# A minibinder against the ribosomal protein bS6m

The starting design is a 75-residue minibinder that lays two helices and a strand against its target, the small ribosomal subunit protein bS6m from Pezizomycotina.

Target sequence: MLYEMIGVVRPGRLSEVKEIARTAGKIVLDARGVVRGVTNWGTFLLPHPAKKLQSTHHYGHHFIMRFDASARAQHTLRKTMSLDPRLIRYSIVKMGTKFEEIKDIGGEAKFR

Starting binder sequence: EREFERILRALVENLIAAGAYFREFRRGNVRIFEFDNDKPARFFAALLRLHLGFGRDADVDLFRERDKARVSVRR

Modelled complex:
């Protein structure tokens, strides 16, 4: 089953983004899944401020991980991500049979 | 819906600030964003799902049409 996670990490330390992404990837790999790719998109203004641990955040570091895993492994990932205080927000979406789920082409995006 | 347009515009501004090139057009109640490359389209779809996904009726689809990547947003 193909999933896509977008994570929003509190800004200020790139090492935290890397650590969270590595933990997410490890959960997938430990469950015998496949990590198709992880992309760091950088810091963006949030459309509305997000509160985490009584801190309000107006910006967040966004990263995306695409992975193949069982539904059970995906639920384990959700549990772990929900407990991380550095992760302001996240979303995991199950991808269907649409073309976006067919093939991931590697590399970082370069906007025009 | 009262916030739909505000959130959509905020996310579009993030896309522009990141230097993405895209075309926007409409088809009924559906907004379509067309990109030359799959990666910015995939990113925008993920952004929309994250920030518009508070139990909303909004549907976000990523698809390819005429050799371009497209993101559609339906209320």
């Amino acid at each position: 089953m193909l999933y896509e996670m977008i994570g929003v990490v509190r800004p200020g330390r790139l090492s935290e983004v890397k650590e969270i992404a590595r933990t997410a990837g490890k959960i997938v790999l430990d469950a015998r899944g496949v990590v198709r790719g992880v992309t760091n998109w950088g810091t963006f203004l949030l459309p509305h401020p997000a509160k985490k641990l009584q801190s309000t955040h107006h910006y967040g570091h966004h990263f995306i991980m695409r992975f193949d895993a069982s539904a059970r492994a995906q639920h384990t990932l959700r549990k772990t991500m929900s407990l991380d205080p550095r992760l302001i927000r996240y979303s995991i979406v199950k991808m269907g049979t649409k073309f976006e789920e067919i093939k991931d082409i590697g590399g970082e995006a370069k906007f025009r | 819906e009262r916030e739909f347009e505000r959130i959509l515009r905020a996310l579009v501004e993030n896309l522009i600030a990141a230097g993405a090139y895209f075309r926007e057009f409409r088809r009924g109640n559906v907004r379509i964003f067309e990109f030359d490359n799959d990666k910015p389209a995939r990113f925008f779809a993920a952004l929309l799902r994250l920030h518009l996904g508070f139990g909303r009726d909004a549907d976000v689809d990523l698809f390819r049409e005429r050799d371009k990547a497209r993101v559609s947003v339906r209320r």

Binder helix 1 runs along the target from Phe44 to His48. Helix 2 lies across the target's strands, with binder Phe43 against Trp41, Phe44 and Ile64, and binder Leu50 against Ile6 and Arg89 to Ser91. Strand 3 reaches target Lys98 and Phe99.

All structures and binding outcomes here are computational predictions, and none comes from an assay. Each variant replaces binder residues in the running best, initially the starting design, and is compared with it.

## Helix 2 and the target's strands

The first variant puts tyrosine in place of Arg42, which forms a salt bridge with target Asp104 but lies against the like-charged Arg66. The replacement is predicted to be tolerated, with no clear gain, and is not kept. The tyrosine hydrogen-bonds to target Glu4 and touches Trp41, Arg66, Phe99, Ile102 and Ile105. The binder shifts, however, and helix 1 loses contacts with target Phe44, which may cancel the benefit.

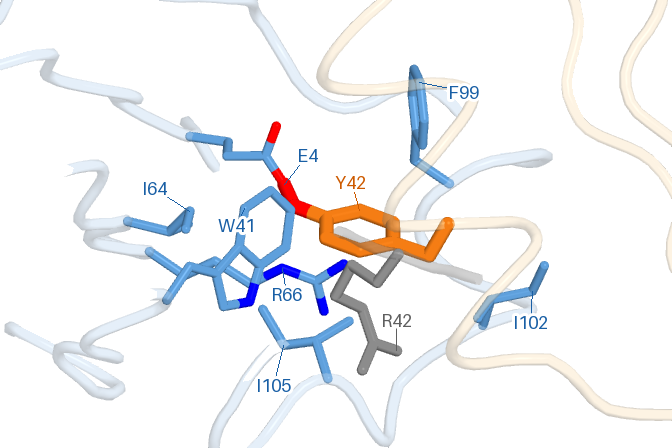
Tyrosine in place of binder Arg42 near target Glu4, Trp41 and Arg66, with the old side chain gray, the new one orange and target residues blue. These views use one predicted model apiece and draw its polar contacts as dashes; the text goes by what most predictions agree on, which may be fewer bonds.

Next come valine in place of Ala10, tyrosine in place of His51 and arginine in place of Ser72. Ala10 and His51 both touch target Pro47, while Ser72 has no steady partner. The combination is predicted to strengthen binding greatly and becomes the running best. Val10 spans target Leu45 and Pro47. Tyr51 keeps target Pro47, adds Arg89 and hydrogen-bonds to His62. Arg72 stays out of the interface, so better filling around Pro47 is the likely reason, although no replacement is tested alone.

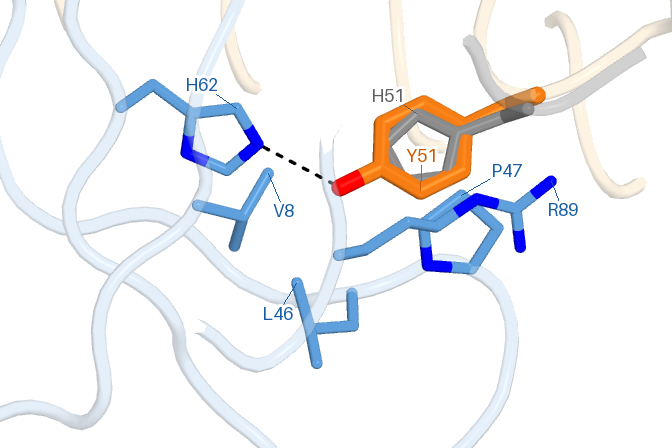
Tyrosine in place of binder His51, with target Pro47, His62 and Arg89.

Tyrosine in place of Leu50 alters a residue that rests on target Ile6 and Arg89 and hydrogen-bonds to the latter through its backbone. This is computed to be unfavorable. The ring touches target Ile6 and Ser91, but both it and binder Tyr51 lose Arg89, suggesting that it fits this surface less well than leucine.

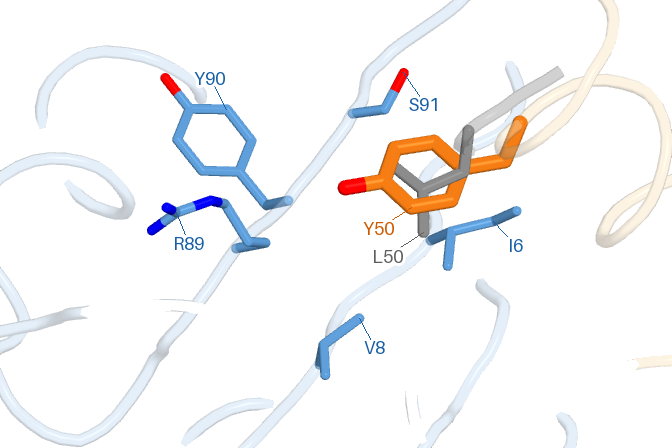
Tyrosine in place of binder Leu50, with target Ile6, Arg89 and Ser91.

## Around target Phe44 and Pro47

Binder Arg6 hydrogen-bonds to target His48 and the backbone of Pro47. With tyrosine in its place, predicted binding is about the same, and the running best stands. The tyrosine keeps the backbone bond and leans on Pro47, perhaps compensating for the lost bond to His48.

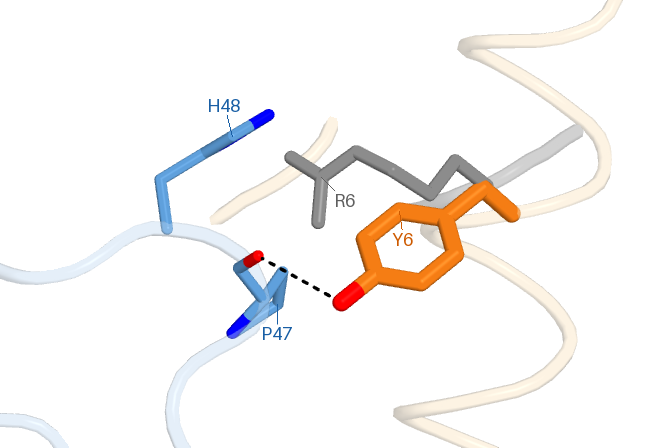
Tyrosine in place of binder Arg6, with target Pro47 and His48.

Another variant has phenylalanine in place of Asn14, glutamine in place of Phe63 and isoleucine in place of Arg64. Asn14 touches target Phe44 and hydrogen-bonds to the Leu45 backbone, whereas the other two only graze the target's C-terminal region. The set is predicted to weaken binding. Phe14 touches both of the asparagine's partners but cannot supply its hydrogen bond, a plausible cost that is not separated from the strand 3 changes.

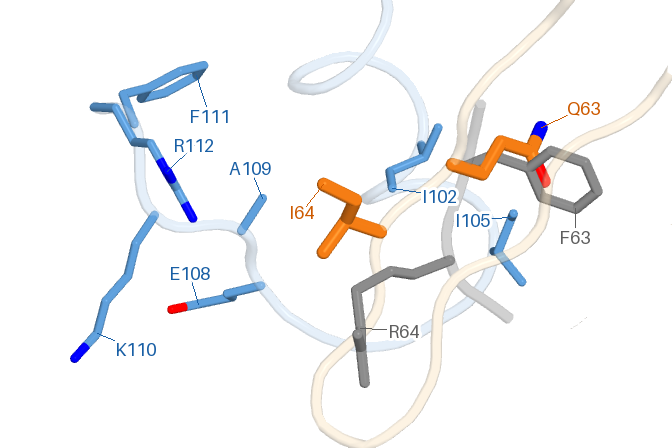
Glutamine and isoleucine in place of binder Phe63 and Arg64, with target Ile102, Phe111 and Arg112.

Helix 2 then receives valine in place of Phe43, glutamate in place of Leu50 and leucine in place of Tyr51. Between them, the old residues cover target Trp41, Phe44, Ile64, Ile6, Pro47 and Arg89. The change is predicted to be severely damaging. The binder cannot be placed reliably, so its new contacts are unknown. Removing aromatic rings while bringing a charge to a nonpolar patch probably undermines the interface.

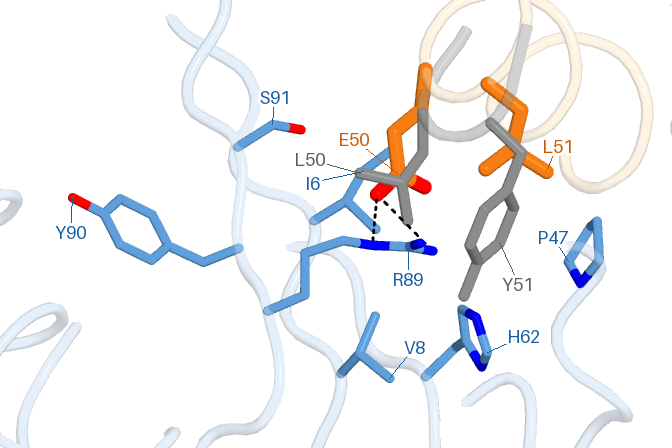
Glutamate and leucine in place of binder Leu50 and Tyr51, with target Ile6, Pro47, His62 and Arg89.

## The first turns of helix 2

Proline in place of Asp38 changes a residue that only brushes target Ile102 and Ala109. It is computed to be highly favorable and joins the running best. Pro38 rests on target Ile105, and the shifted binder engages the target's tail: binder Ala18 and Ala20 meet Phe111, and binder Asn37 hydrogen-bonds to the Arg112 backbone. Proline suits the first turn of a helix, and its rigidity may hold this end of the binder in register.

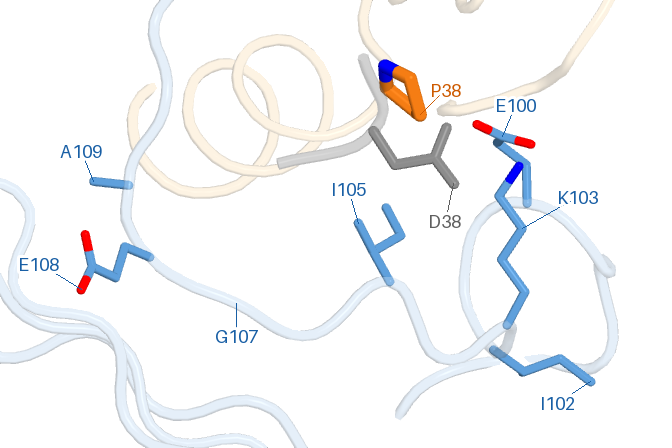
Proline in place of binder Asp38, with target Ile102, Ile105 and Ala109.

The next variant carries aspartate in place of Glu3 and valine in place of both Ile7 and Phe43. Glu3 and Ile7 contact target His48, and Phe43 now sits among target Trp41, Phe44, His62, Ile64 and Phe111. The variant is predicted to weaken binding sharply. The shorter side chains largely release His48, and Val43 misses target Phe44, His62 and Ile64. Lost reach at either site could contribute.

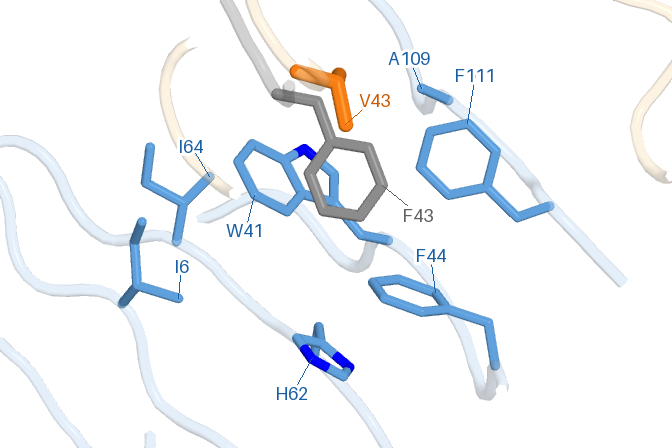
Valine in place of binder Phe43, with target Trp41, Phe44 and Phe111.

Glutamine in place of Pro40, tryptophan in place of Phe43 and methionine in place of Leu50 alter the contacts with target Phe111, the Trp41 cluster and the Ile6 patch, respectively. Together they are computed to be strongly unfavorable. Gln40 leaves target Phe111, Trp43 loses target His62 and Ile64, and Met50 loses target Tyr90. Shape seems to matter beyond hydrophobicity, though the cost cannot be assigned to one replacement.

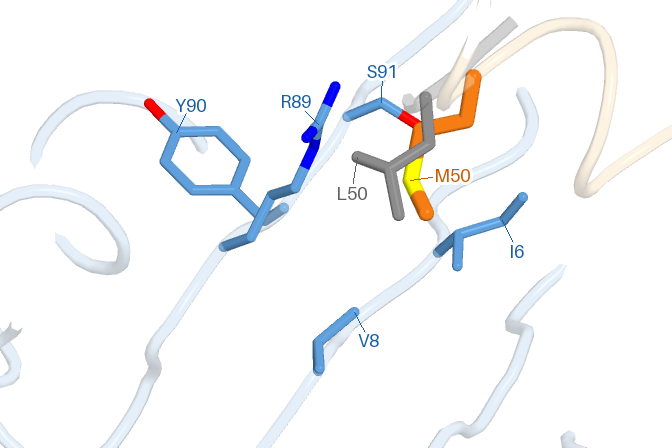
Methionine in place of binder Leu50, with target Ile6, Arg89, Tyr90 and Ser91.

Valine in place of Phe43 is then tested alone in the cluster around target Trp41. It is predicted to be very damaging. Valine retains target Trp41 and Phe111 but not Phe44, His62 or Ile64, and binder Ala20 and Asn37 lose contacts with the tail. The phenyl ring apparently bridges the target's strands and tail, a span too wide for valine.

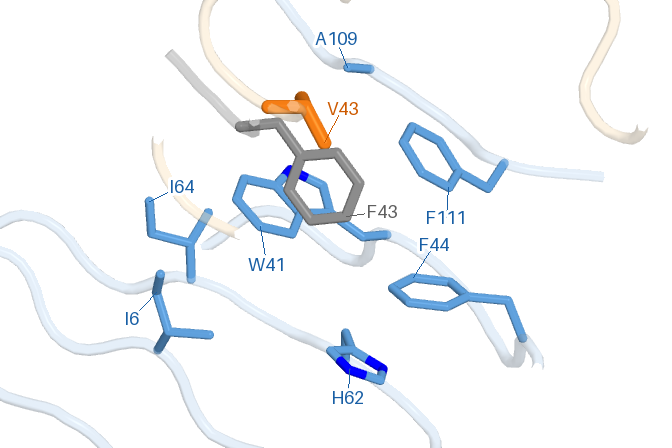
Valine in place of binder Phe43, with target Trp41, His62, Ile64 and Phe111.

Serine in place of Val10 and aspartate in place of Asn14 accompany phenylalanine in place of Arg42. The first two old residues contact target Leu45, and Arg42 hydrogen-bonds to the backbone of target Glu100 and Lys103. This variant is predicted to weaken binding substantially. All those interactions vanish, although Phe42 finds target Glu4, Ile64 and Phe99. The added packing may be too little to repay the combined losses.

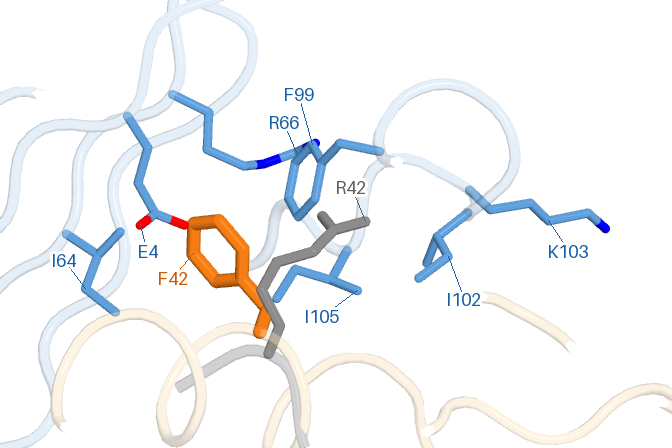
Phenylalanine in place of binder Arg42, with target Glu4, Arg66, Phe99 and Lys103.

## Along the target's C-terminal tail

Leucine in place of Ala20 enlarges a loop residue that sits against target Phe111. The result is computed to be highly unfavorable. Leucine only skims target Trp41, Ala109 and Phe111, while binder Ala18 loses Phe111 and binder Asn37 loses Arg112. The tail appears to settle best against a small side chain.

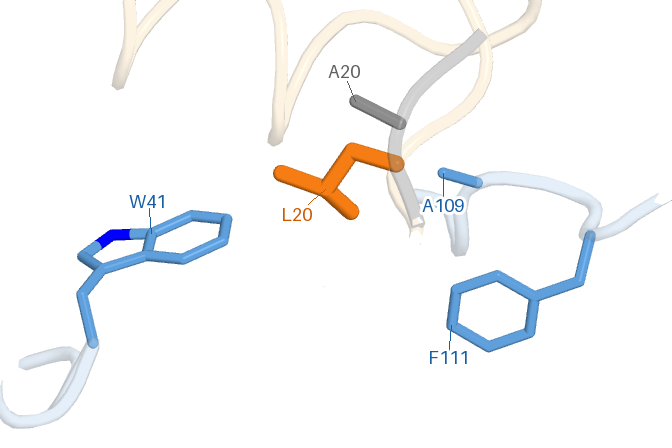
Leucine in place of binder Ala20, with target Trp41, Ala109 and Phe111.

Glutamate in place of Pro38, the partner of target Ile105, is predicted to weaken binding greatly. The glutamate finds no lasting contact, and the tail contacts that arrived with proline disappear. This supports the inference that proline organizes its surroundings in a way neither acidic residue does.

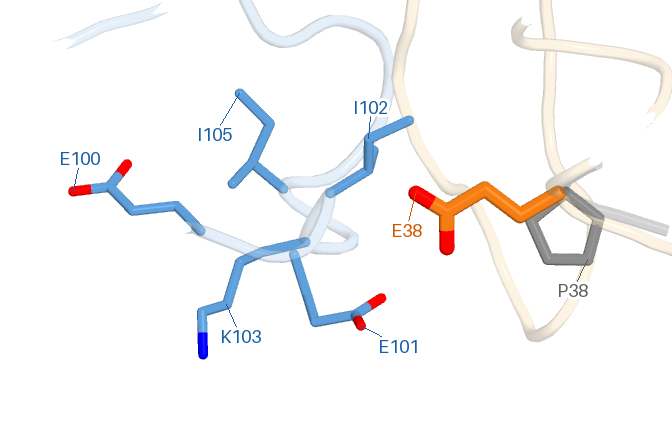
Glutamate in place of binder Pro38, with target Ile102 and Ile105.

Valine in place of Pro38 comes with isoleucine in place of Lys39 and serine in place of Asp61. Pro38 touches target Ile105, Lys39 hydrogen-bonds to the target backbone from Gly106 to Glu108, and Asp61 pairs with target Lys98. The set is predicted to be severely damaging. Val38 moves to target Ile102, Ile39 turns to target Trp41, and Ser61 has no steady partner. The lost polar bonds and the missing proline may both contribute.

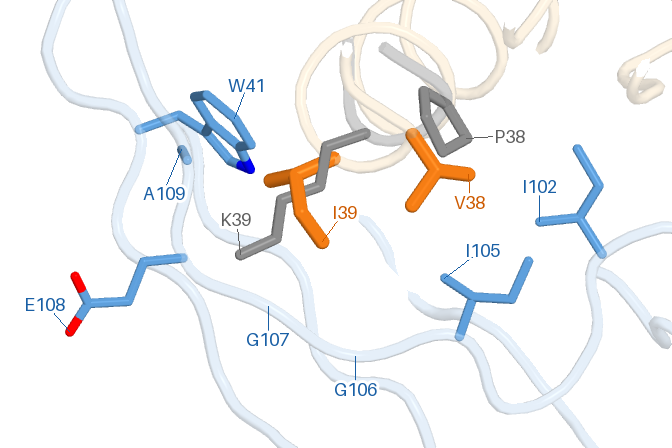
Valine and isoleucine in place of binder Pro38 and Lys39, with target Trp41, Ile102 and Ile105 to Glu108.

A further variant has phenylalanine in place of Ala20, tyrosine in place of Phe33 and histidine in place of Pro40. Ala20 and Pro40 both touch target Phe111, while Phe33 lies outside the interface. The outcome is computed to be unfavorable. Phe20 and His40 meet target Trp41 instead, and binder Asn37 releases target Arg112, again suggesting that bulk here displaces the tail.

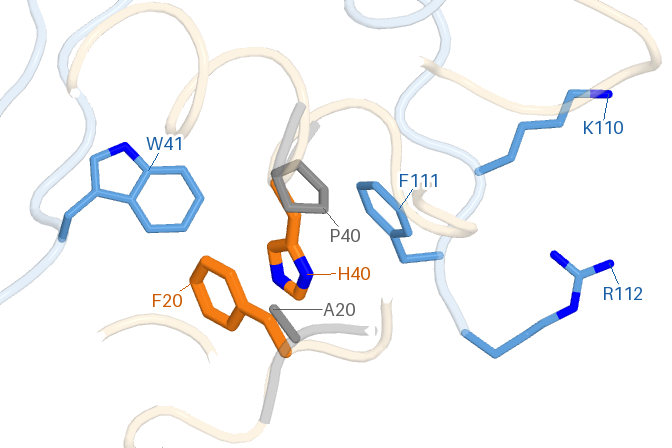
Phenylalanine and histidine in place of binder Ala20 and Pro40, with target Trp41 and Phe111.

Tyrosine in place of both Ala18 and Arg64 is combined with serine in place of Asp61. Ala18 touches target Phe44 and Phe111, while Asp61 and Arg64 form salt bridges with target Lys98 and Glu100. The combination is predicted to weaken binding by a wide margin. Tyr18 keeps only Phe44, and both bridges are gone, so crowding and lost charge pairing are each plausible causes.

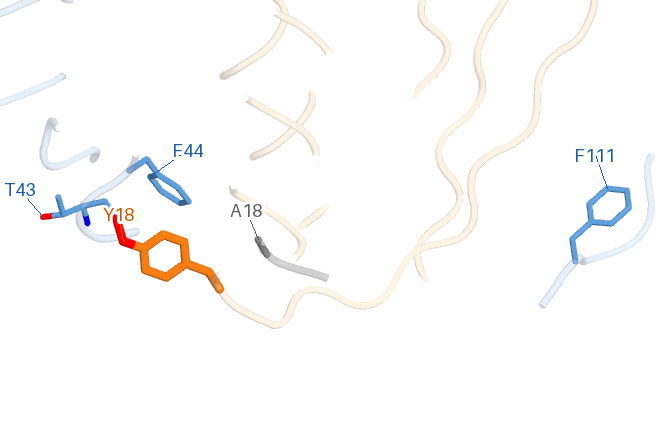
Tyrosine in place of binder Ala18, with target Thr43, Phe44 and Phe111.

Glutamate in place of Pro40, which rests against target Phe111, is predicted to be damaging. Glu40 still touches that ring, but binder Asn37 trades target Arg112 for Lys110, and binder Lys39 loses its bond to target Gly106. This proline may therefore serve chiefly to position its neighbors.

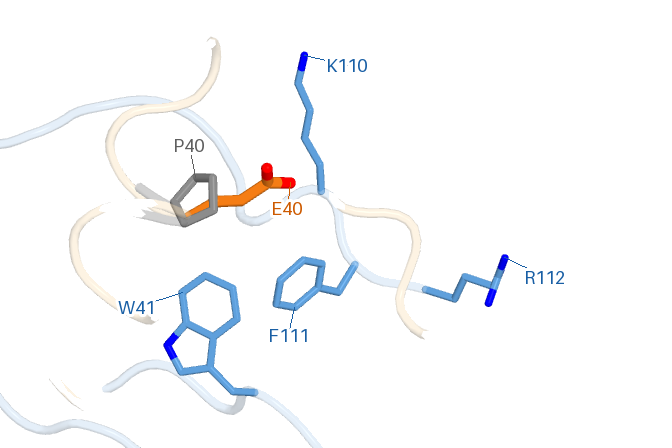
Glutamate in place of binder Pro40, with target Lys110, Phe111 and Arg112.

Arginine in place of Asn29 is joined by histidine in place of Pro40 and glutamate in place of Arg42. Asn29 has no steady partner, Pro40 touches target Phe111, and Arg42 bonds to the target backbone close to Arg66. The variant is computed to be unfavorable. His40 gains target Trp41 and a bond to the Lys110 backbone, but Glu42 retains only target Ile105. Relieving the charge repulsion seems not to offset the lost arginine bonds and rearranged tail contacts.

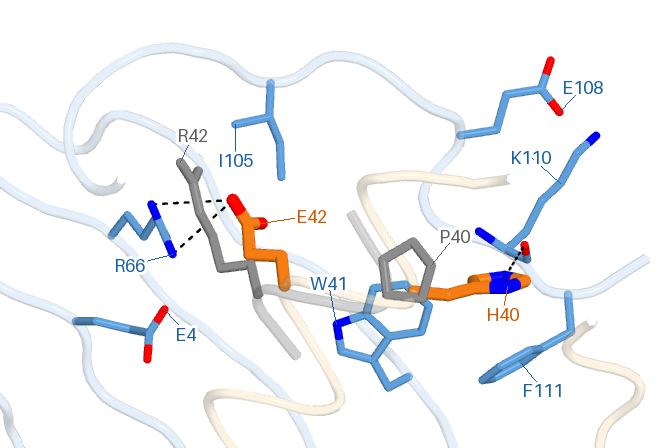
Histidine and glutamate in place of binder Pro40 and Arg42, with target Arg66, Ile105, Lys110 and Phe111.

## The interface as a whole

The overall best design has valine in place of Ala10, proline in place of Asp38, tyrosine in place of His51 and arginine in place of Ser72. It is predicted to bind far better than the start, with a confidently modelled interface.

Final binder sequence: EREFERILRVLVENLIAAGAYFREFRRGNVRIFEFDNPKPARFFAALLRLYLGFGRDADVDLFRERDKARVRVRR

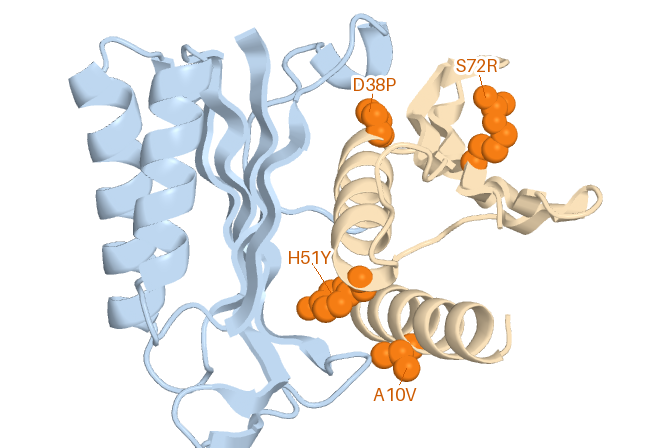
The final complex, with the target pale blue, the binder pale orange and side chains that differ from the start as orange spheres.

Against the target's strands, the predictions favor a binder with phenylalanine at 43 and leucine at 50. Binder Val10 and Tyr51, supported only as part of a group, flank target Pro47. Along the target's tail, the favored binder has prolines at 38 and 40 and alanine at 20, and probably at 18, leaving room for target Phe111.

Binder Asn14, Asn37, Lys39 and Arg42 supply hydrogen bonds to the target backbone, and binder Asp61 and Arg64 add salt bridges, though their individual value is less certain. Tyrosine is tolerated at 6 and 42 in the earlier designs. The predictions argue against shrinking residue 43, putting tyrosine at 50, adding bulk beside target Phe111, or exchanging either proline for an acidic side chain.